# A nanobody against bacterial thioredoxin

A loop tryptophan, just ahead of the two catalytic cysteines, marked the site on bacterial thioredoxin where this nanobody (VHH) was modelled. All structures and binding effects described here were predicted by computation rather than measured.

Target sequence: MKAISNNTEFEQIIAGEKPVVLDFYADWCGPCRALLPVLEAVETDYAEHIVVAKVNVDQNPELAAKFGVRSIPAVYLMKNGAVVDQFTGVQGRPEINKRIDHLISADIDNTSKLNIMPH

Starting nanobody: EVQLVESGGGLVQPGGSLRLSCAASGFTFSDYYMSWVRQAPGKGLEWIGEINTDGTLYYNPSLKSLVTISRDNSKNTLYLQMNSLRAEDTATYYCTAYLLDEYGTVGLEPYWGQGTTVTVSS

The predicted pose of the binder on its target:
């Protein structure tokens, strides 16, 4: 799983063709530790379809602020530079798989960026 | 006022053992998740492990063989037992406390102690 260490790496990942699953965490956060192996399994199972990346909020406070992160773990599902879906806390694989399947199939048109971002 | 005060640090020989304590006050200790985090000189934070409100333990896999975390809710105290210490275990050791919300998340500002320094040297 890619650890994003600066805004340049973040911009590079979201500029790619694959949808992005972005996990905000901290090293002291127990629930974040519980979610990590779940997201690693998702990365393996969906390797041809998505990119999974993580952001340490203590090391990247400006990026956490950009997404409005106030509690962790917080996971954002992104396609074509837009947030399509999000969830917080530890989730089971069936729920995460459902969201990932939707992310992969979502039809996001950059010319319609005037639409309200998904929540 | 919330306080977390670590103690038990000091100089120890390689191969030695040390027990750290974290005394807590100003909150209902038994309701909080408690963890240990360390920071070696010039390095970032490294999570050691945590103990949940029900006593369930989680450890950093790379440290699991060296450490034991416990809590005594009657004394509002968290413990870290460290064995077979090496020079690379030289660090400042912090305890933290946080609550989970109804969504299983934690806020970005847990309670922190001031830390206790452990130096492993001949």
């Amino acid at each position: 799983m890619k650890a994003i260490s600066n805004n340049t790496e973040f911009e590079q990942i979201i500029a790619g063709e694959k949808p992005v699953v972005l996990d905000f965490y901290a090293d002291w956060c127990g629930p974040c530790r519980a979610l990590l192996p779940v997201l690693e399994a998702v990365e393996t199972d969906y390797a041809e379809h998505i990119v999974v990346a993580k952001v340490n909020v203590d090391q990247n406070p400006e990026l956490a602020a950009k997404f409005g992160v106030r509690s962790i773990p917080a996971v954002y599902l992104m396609k074509n530079g837009a947030v399509v879906d999000q969830f917080t806390g530890v989730q089971g694989r069936p729920e995460i798989n459902k969201r990932i399947d939707h992310l992969i199939s979502a039809d996001i048109d950059n010319t319609s960026k005037l639409n309200i971002m998904p929540h | 006022e919330v306080q977390l005060v670590e103690s038990g640090g000091g100089l120890v020989q390689p191969g030695g053992s040390l027990r750290l304590s974290c005394a807590a006050s100003g909150f209902t200790f038994s309701d909080y998740y408690m963890s240990w985090v360390r920071q070696a000189p010039g390095k970032g934070l490294e999570w050691i492990g945590e103990i949940n409100t029900d006593g369930t333990l989680y450890y950093n896999p790379s440290l699991k063989s060296l450490v034991t975390i416990s809590r005594d809710n009657s004394k509002n105290t968290l413990y870290l037992q460290m064995n077979s210490l090496r020079a690379e275990d030289t660090a400042t050791y912090y305890c933290t406390a946080y609550l989970l919300d109804e969504y299983g998340t934690v806020g970005l500002e847990p309670y922190w102690g001031q830390g206790t320094t452990v130096t492993v040297s001949s």

Numbering ran sequentially along each chain, without an antibody scheme. Each nanobody mutant was compared with the parent sequence, the best design up to that point.

## CDR3 and the target loops

The first mutant combined T105S and L108Y in CDR3. Binder Thr105 had hydrogen-bonded to target Ser71 and touched Ile72 and Thr88, while binder Leu108 lay against target Arg70, Ser71 and Ile72. The pair was predicted to be severely damaging. No reliable complex emerged; a lost methyl group or an oversized ring may have spoiled the fit.

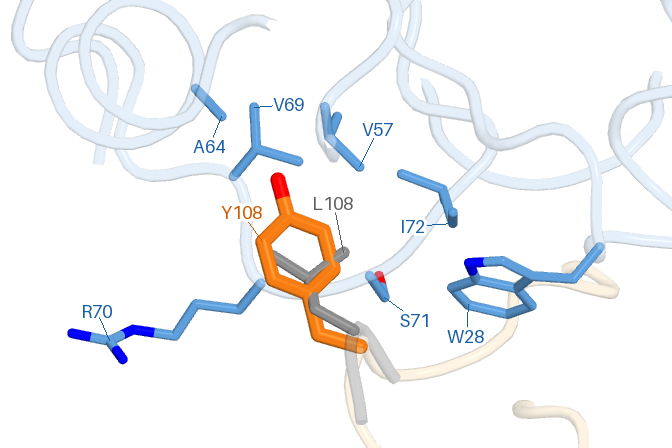
L108Y (old side chain gray, new orange) with target residues in blue, including Arg70, Ser71 and Ile72. These views use one predicted model apiece and draw its polar contacts as dashes; the description keeps to bonds found in a majority of the models.

Next came E50D and V106L. Glu50 in CDR2 had grazed target Gly30, and binder Val106 sat among target Trp28, Cys29, Pro31 and Ile72, sharing a backbone hydrogen bond with the last. This mutant was expected to reduce affinity sharply. It could not be placed with confidence, perhaps because position 106 needed valine's particular shape.

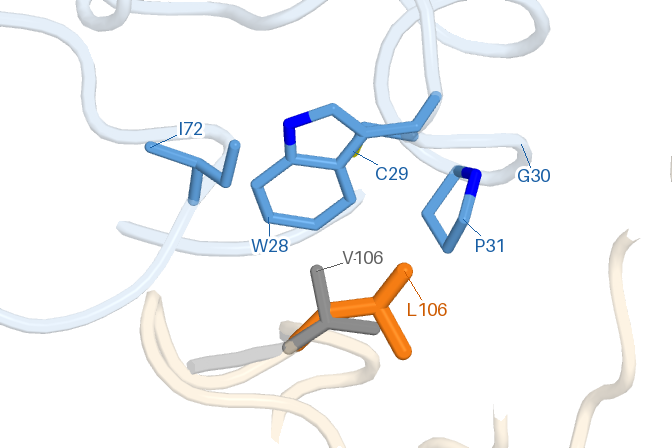
V106L among target Trp28, Cys29, Pro31 and Ile72.

## Around target Trp28

T96M and L99I changed two CDR3 residues that had no stable target contact. The combination was predicted to be advantageous and became the parent sequence. Binder Met96 now reached target Trp28, while binder Ile99 stayed out of contact. Methionine's long, flexible side chain suits an aromatic face, a plausible explanation, although neither edit was tried alone.

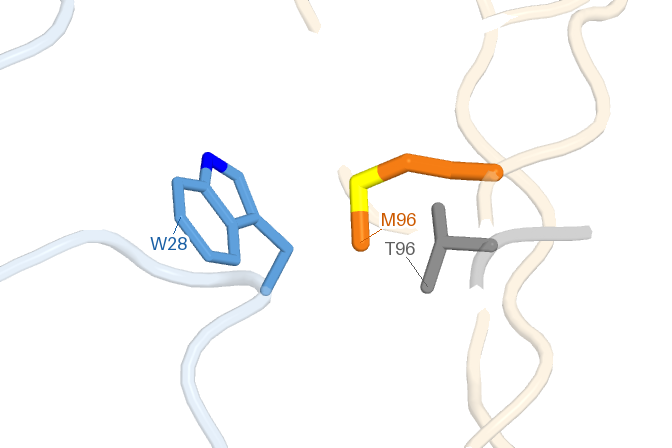
T96M beside target Trp28.

Y58D in CDR2 was then combined with M96T, I99T and G107D. Binder Tyr58 and Ile99 had no lasting contacts, Met96 rested on target Trp28, and binder Gly107 brushed target Trp28, Arg70 and Ser71. Together, the edits were expected to reduce affinity. Binder Asp107 remained peripheral, and framework Leu45 gained contact with target Asp27. Losing the methionine packing may have outweighed that gain.

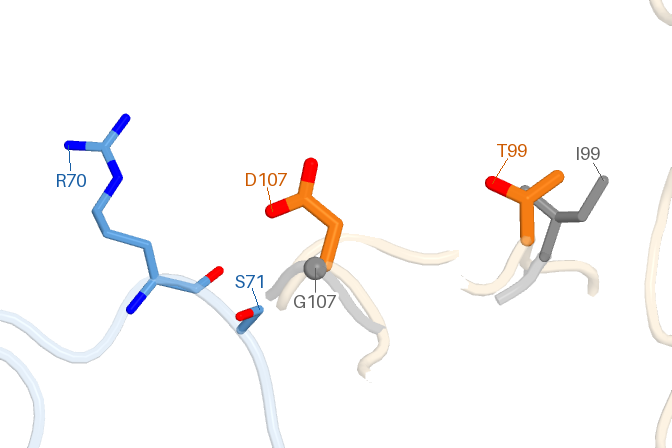
G107D and I99T, shown with target Arg70 and Ser71.

Another mutant paired Y58D with G107S, again replacing the noncontacting tyrosine and the lightly touching glycine. It was expected to enhance affinity, and both edits were carried forward. Binder Asp58 found no stable partner and Ser107 skimmed the same residues as glycine, so the contacts did not explain the gain.

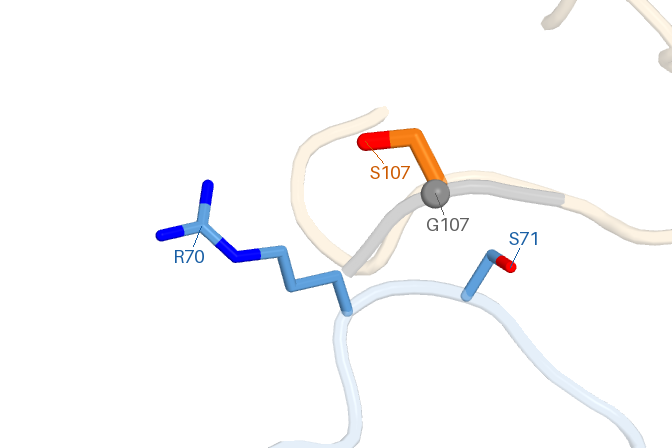
G107S near target Arg70 and Ser71.

L100I and P110N altered CDR3 where Leu100 grazed target Pro31 and binder Pro110 leaned on target Trp28. The result was predicted to be damaging. Binder Ile100 packed against target Pro31, but binder Asn110 hardly reached the tryptophan, which binder Leu108 now touched. Binder Tyr103 gained a backbone hydrogen bond with target Val90, while binder Thr105 lost its bond to target Ser71 and its packing there and on Ile72. In this background, the losses apparently dominated.

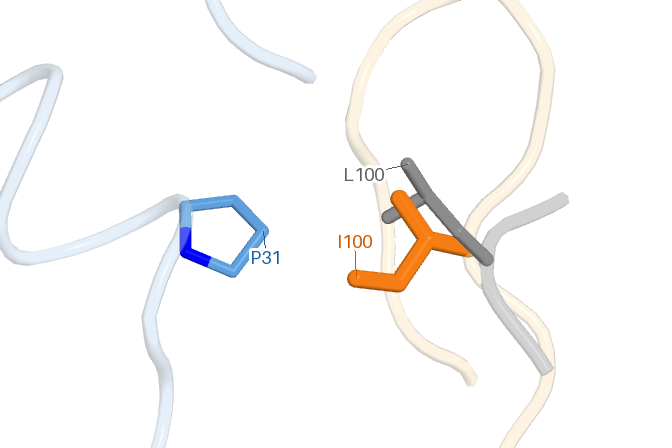
L100I beside target Pro31.

## The CDR3 stretch along target Pro31 and Ile72

Y98R, G104L, V106A and L108I came together. In the parent sequence, Tyr98 and Gly104 lightly touched target Pro31, the glycine also brushing target Pro73 and Gly89. Binder Val106 contacted target Trp28 and Pro31, and binder Leu108 contacted target Val69, Arg70 and Ile72; their backbones bonded to Ile72 and Arg70, respectively. The set was predicted to be strongly damaging. No dependable pose was available to single out a cause, though alanine may have underfilled valine's space.

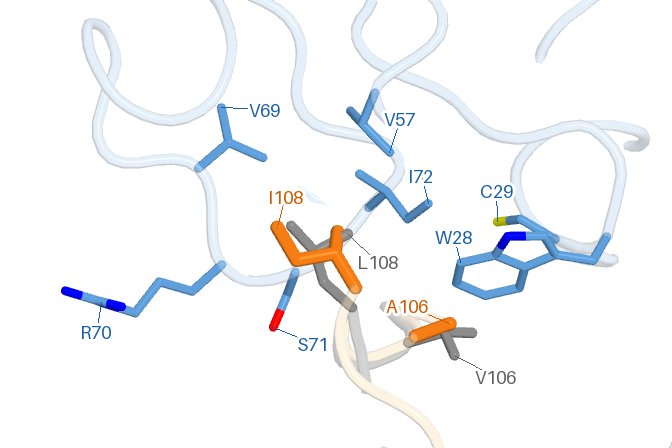
L108I and V106A with target Trp28, Val69, Arg70 and Ile72.

G104P, V106A, L108F and P110N replaced the same glycine, valine and leucine, plus the proline resting on target Trp28. These edits were expected to reduce affinity greatly. The binding mode was unresolved; altered packing or a backbone constrained by the new proline could have contributed.

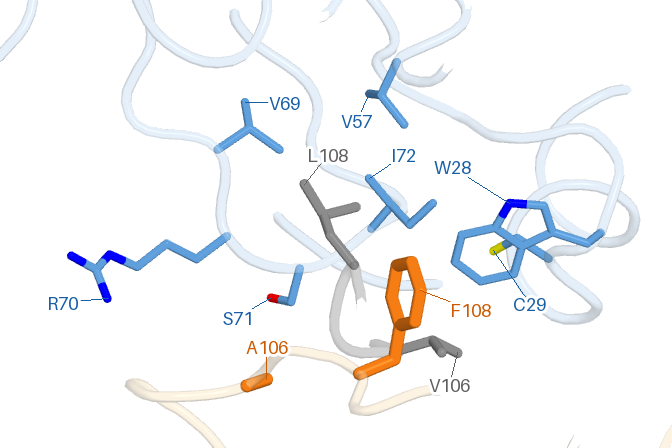
L108F and V106A, overlaid on the parent pose, with target Trp28, Val69 and Ile72.

In the Y103F and P110D mutant, the outgoing tyrosine had skimmed target Thr88 and Gly89, and the proline had lain against target Trp28. This pairing was predicted to be damaging. Binder Phe103 and Asp110 made only faint contacts. Binder Glu109 gained a salt bridge to target Arg70 and binder Leu108 reached target Trp28, but binder Trp47 and Thr105 lost packing on target Gly30 and Ser71, respectively. A carboxylate was probably a poor neighbour for the tryptophan ring.

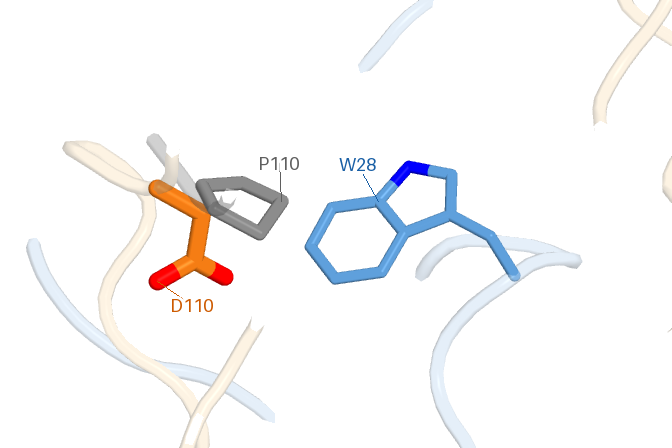
P110D beside target Trp28.

V106Y and L108W put aromatics in place of the two aliphatic residues bonded to the backbone of target Ile72 and Arg70. They were expected to reduce affinity substantially. No trustworthy complex formed, suggesting that the rings crowded this close approach of the two chains.

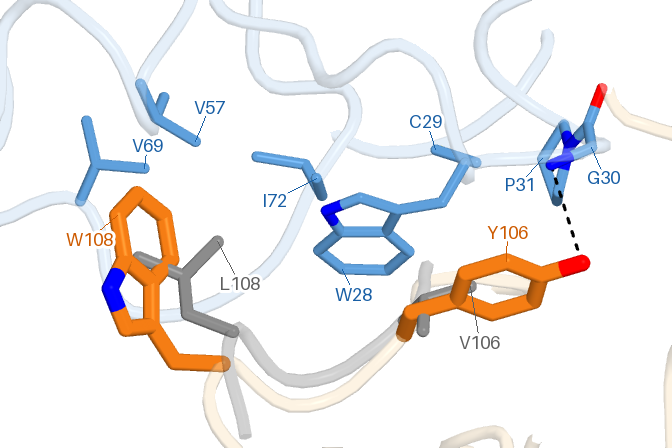
L108W and V106Y with target Trp28, Pro31, Val69 and Ile72.

V106W and S107W replaced the valine against target Trp28 and Pro31 and the serine grazing target Trp28, Arg70 and Ser71. The double tryptophan was predicted to be highly damaging. Its placement was uncertain, with excess bulk a likely cause.

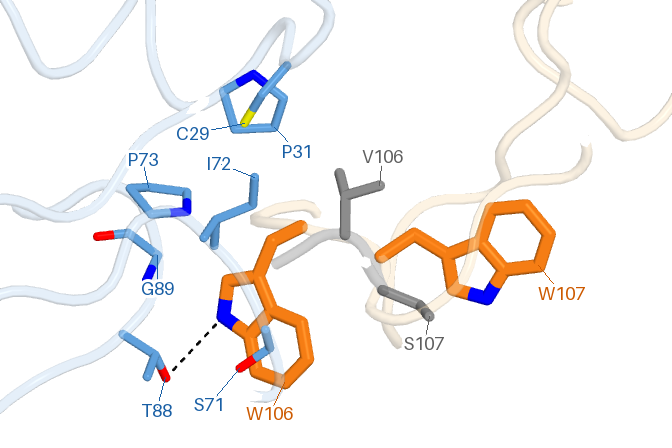
V106W and S107W with target Pro31, Ser71, Ile72 and Pro73.

## From target Trp28 to Gly89 and Val90

N52E in CDR2 accompanied Y98G, L100I and P110N. Binder Asn52 had no stable contact, Tyr98 and Leu100 brushed target Pro31, and binder Pro110 rested on target Trp28. Predicted to be advantageous, this mutant became the parent sequence. Its new residues touched the target faintly or not at all. However, binder Tyr103 formed a backbone bond with target Val90, binder Leu108 reached target Trp28, and binder Thr105 moved its hydrogen bond from target Ser71 to the Gly89 backbone, leaving Ile72. Because L100I and P110N had fared worse on the same parent, N52E, Y98G or both made the difference, possibly by letting CDR3 settle differently.

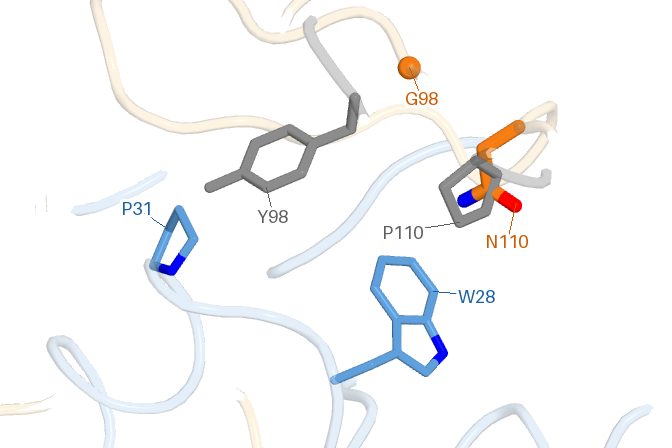
P110N and Y98G with target Trp28 and Pro31.

E52D and N110P shortened the noncontacting glutamate and restored proline where asparagine grazed target Trp28. The mutant was expected to reduce affinity markedly. Proline regained its packing, and binder Thr105 returned to its earlier contacts with target Ser71 and Ile72, but the bonds to target Gly89 and Val90 vanished. The value of proline therefore seemed to depend on its surroundings, although E52D could also have been responsible.

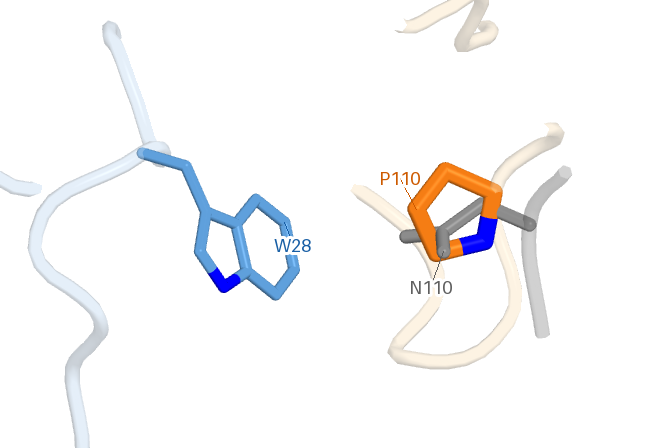
N110P beside target Trp28.

Y103F and L108F changed the tyrosine bonded to target Val90 and the leucine nestled among target Trp28, Val69, Arg70 and Ile72. The two were predicted to be very damaging. Binder Phe108 kept leucine's contacts and added target Val57, but the Val90 bond disappeared. Binder Ile100 and Thr105 shifted their contacts, and framework Val37 and Trp47 lost packing on target Trp28 and Gly30, respectively. The larger ring may have gained its contact by displacing other parts of the interface.

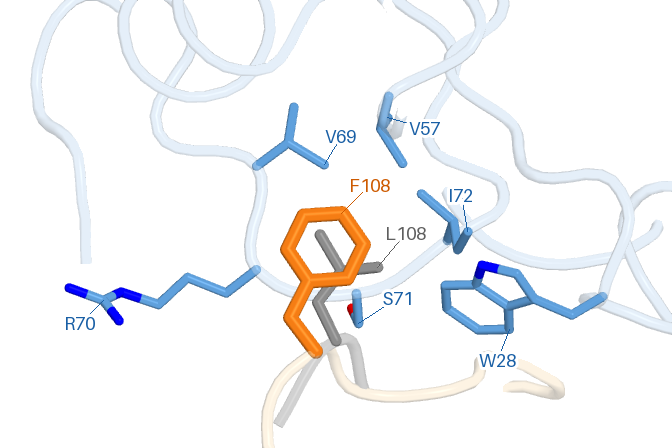
L108F among target Trp28, Val57, Val69, Arg70 and Ile72.

V106I and L108G enlarged the valine against target Trp28 and Pro31 and removed the leucine side chain beside target Val69 and Ile72. This combination was expected to reduce affinity steeply. No convincing pose was found, plausibly because glycine left a hydrophobic hollow empty or isoleucine fitted poorly.

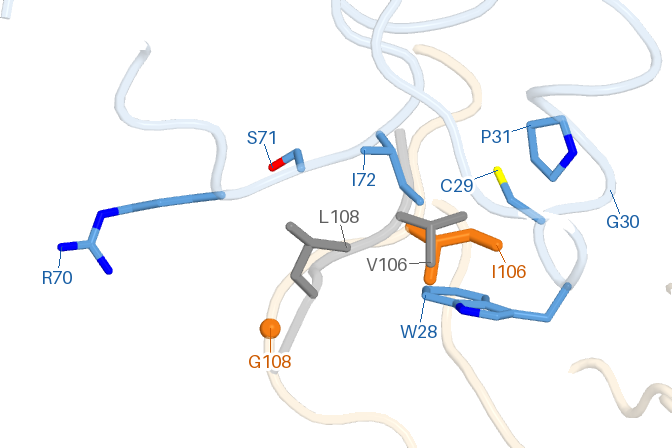
V106I and L108G with target Trp28, Pro31, Arg70 and Ile72.

## The whole interface

The best design carried N52E, Y58D, T96M, Y98G, L99I, L100I, G107S and P110N. Its interface was modelled confidently, and it was predicted to bind far better than the starting nanobody.

Final nanobody: EVQLVESGGGLVQPGGSLRLSCAASGFTFSDYYMSWVRQAPGKGLEWIGEIETDGTLDYNPSLKSLVTISRDNSKNTLYLQMNSLRAEDTATYYCMAGIIDEYGTVSLENYWGQGTTVTVSS

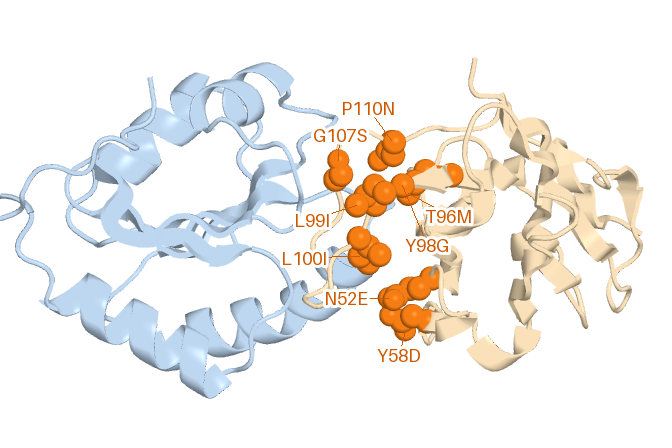
The final complex, with the target pale blue, the binder pale orange and side chains differing from the start as orange spheres.

The predictions favored a hydrophobic collar around target Trp28, built from binder Val37, Leu45, Trp47, Met96, Val106, Leu108 and Trp112. They also favored hydrogen bonds from binder Tyr103, Thr105, Val106 and Leu108 to the target backbone at Val90, Gly89, Ile72 and Arg70, respectively. Small, neutral serine suited binder position 107, while asparagine at 110 was favored only in the combination containing Glu52 and Gly98.

Above all, the predictions favored keeping the binder's aliphatic Val106 and Leu108. Every mutant that enlarged, shrank or reshaped either fared far worse, although each carried more than one edit. They also argued, more tentatively, against aspartate at binder positions 107 and 110, and against adding local packing at the expense of hydrogen bonds to the target backbone.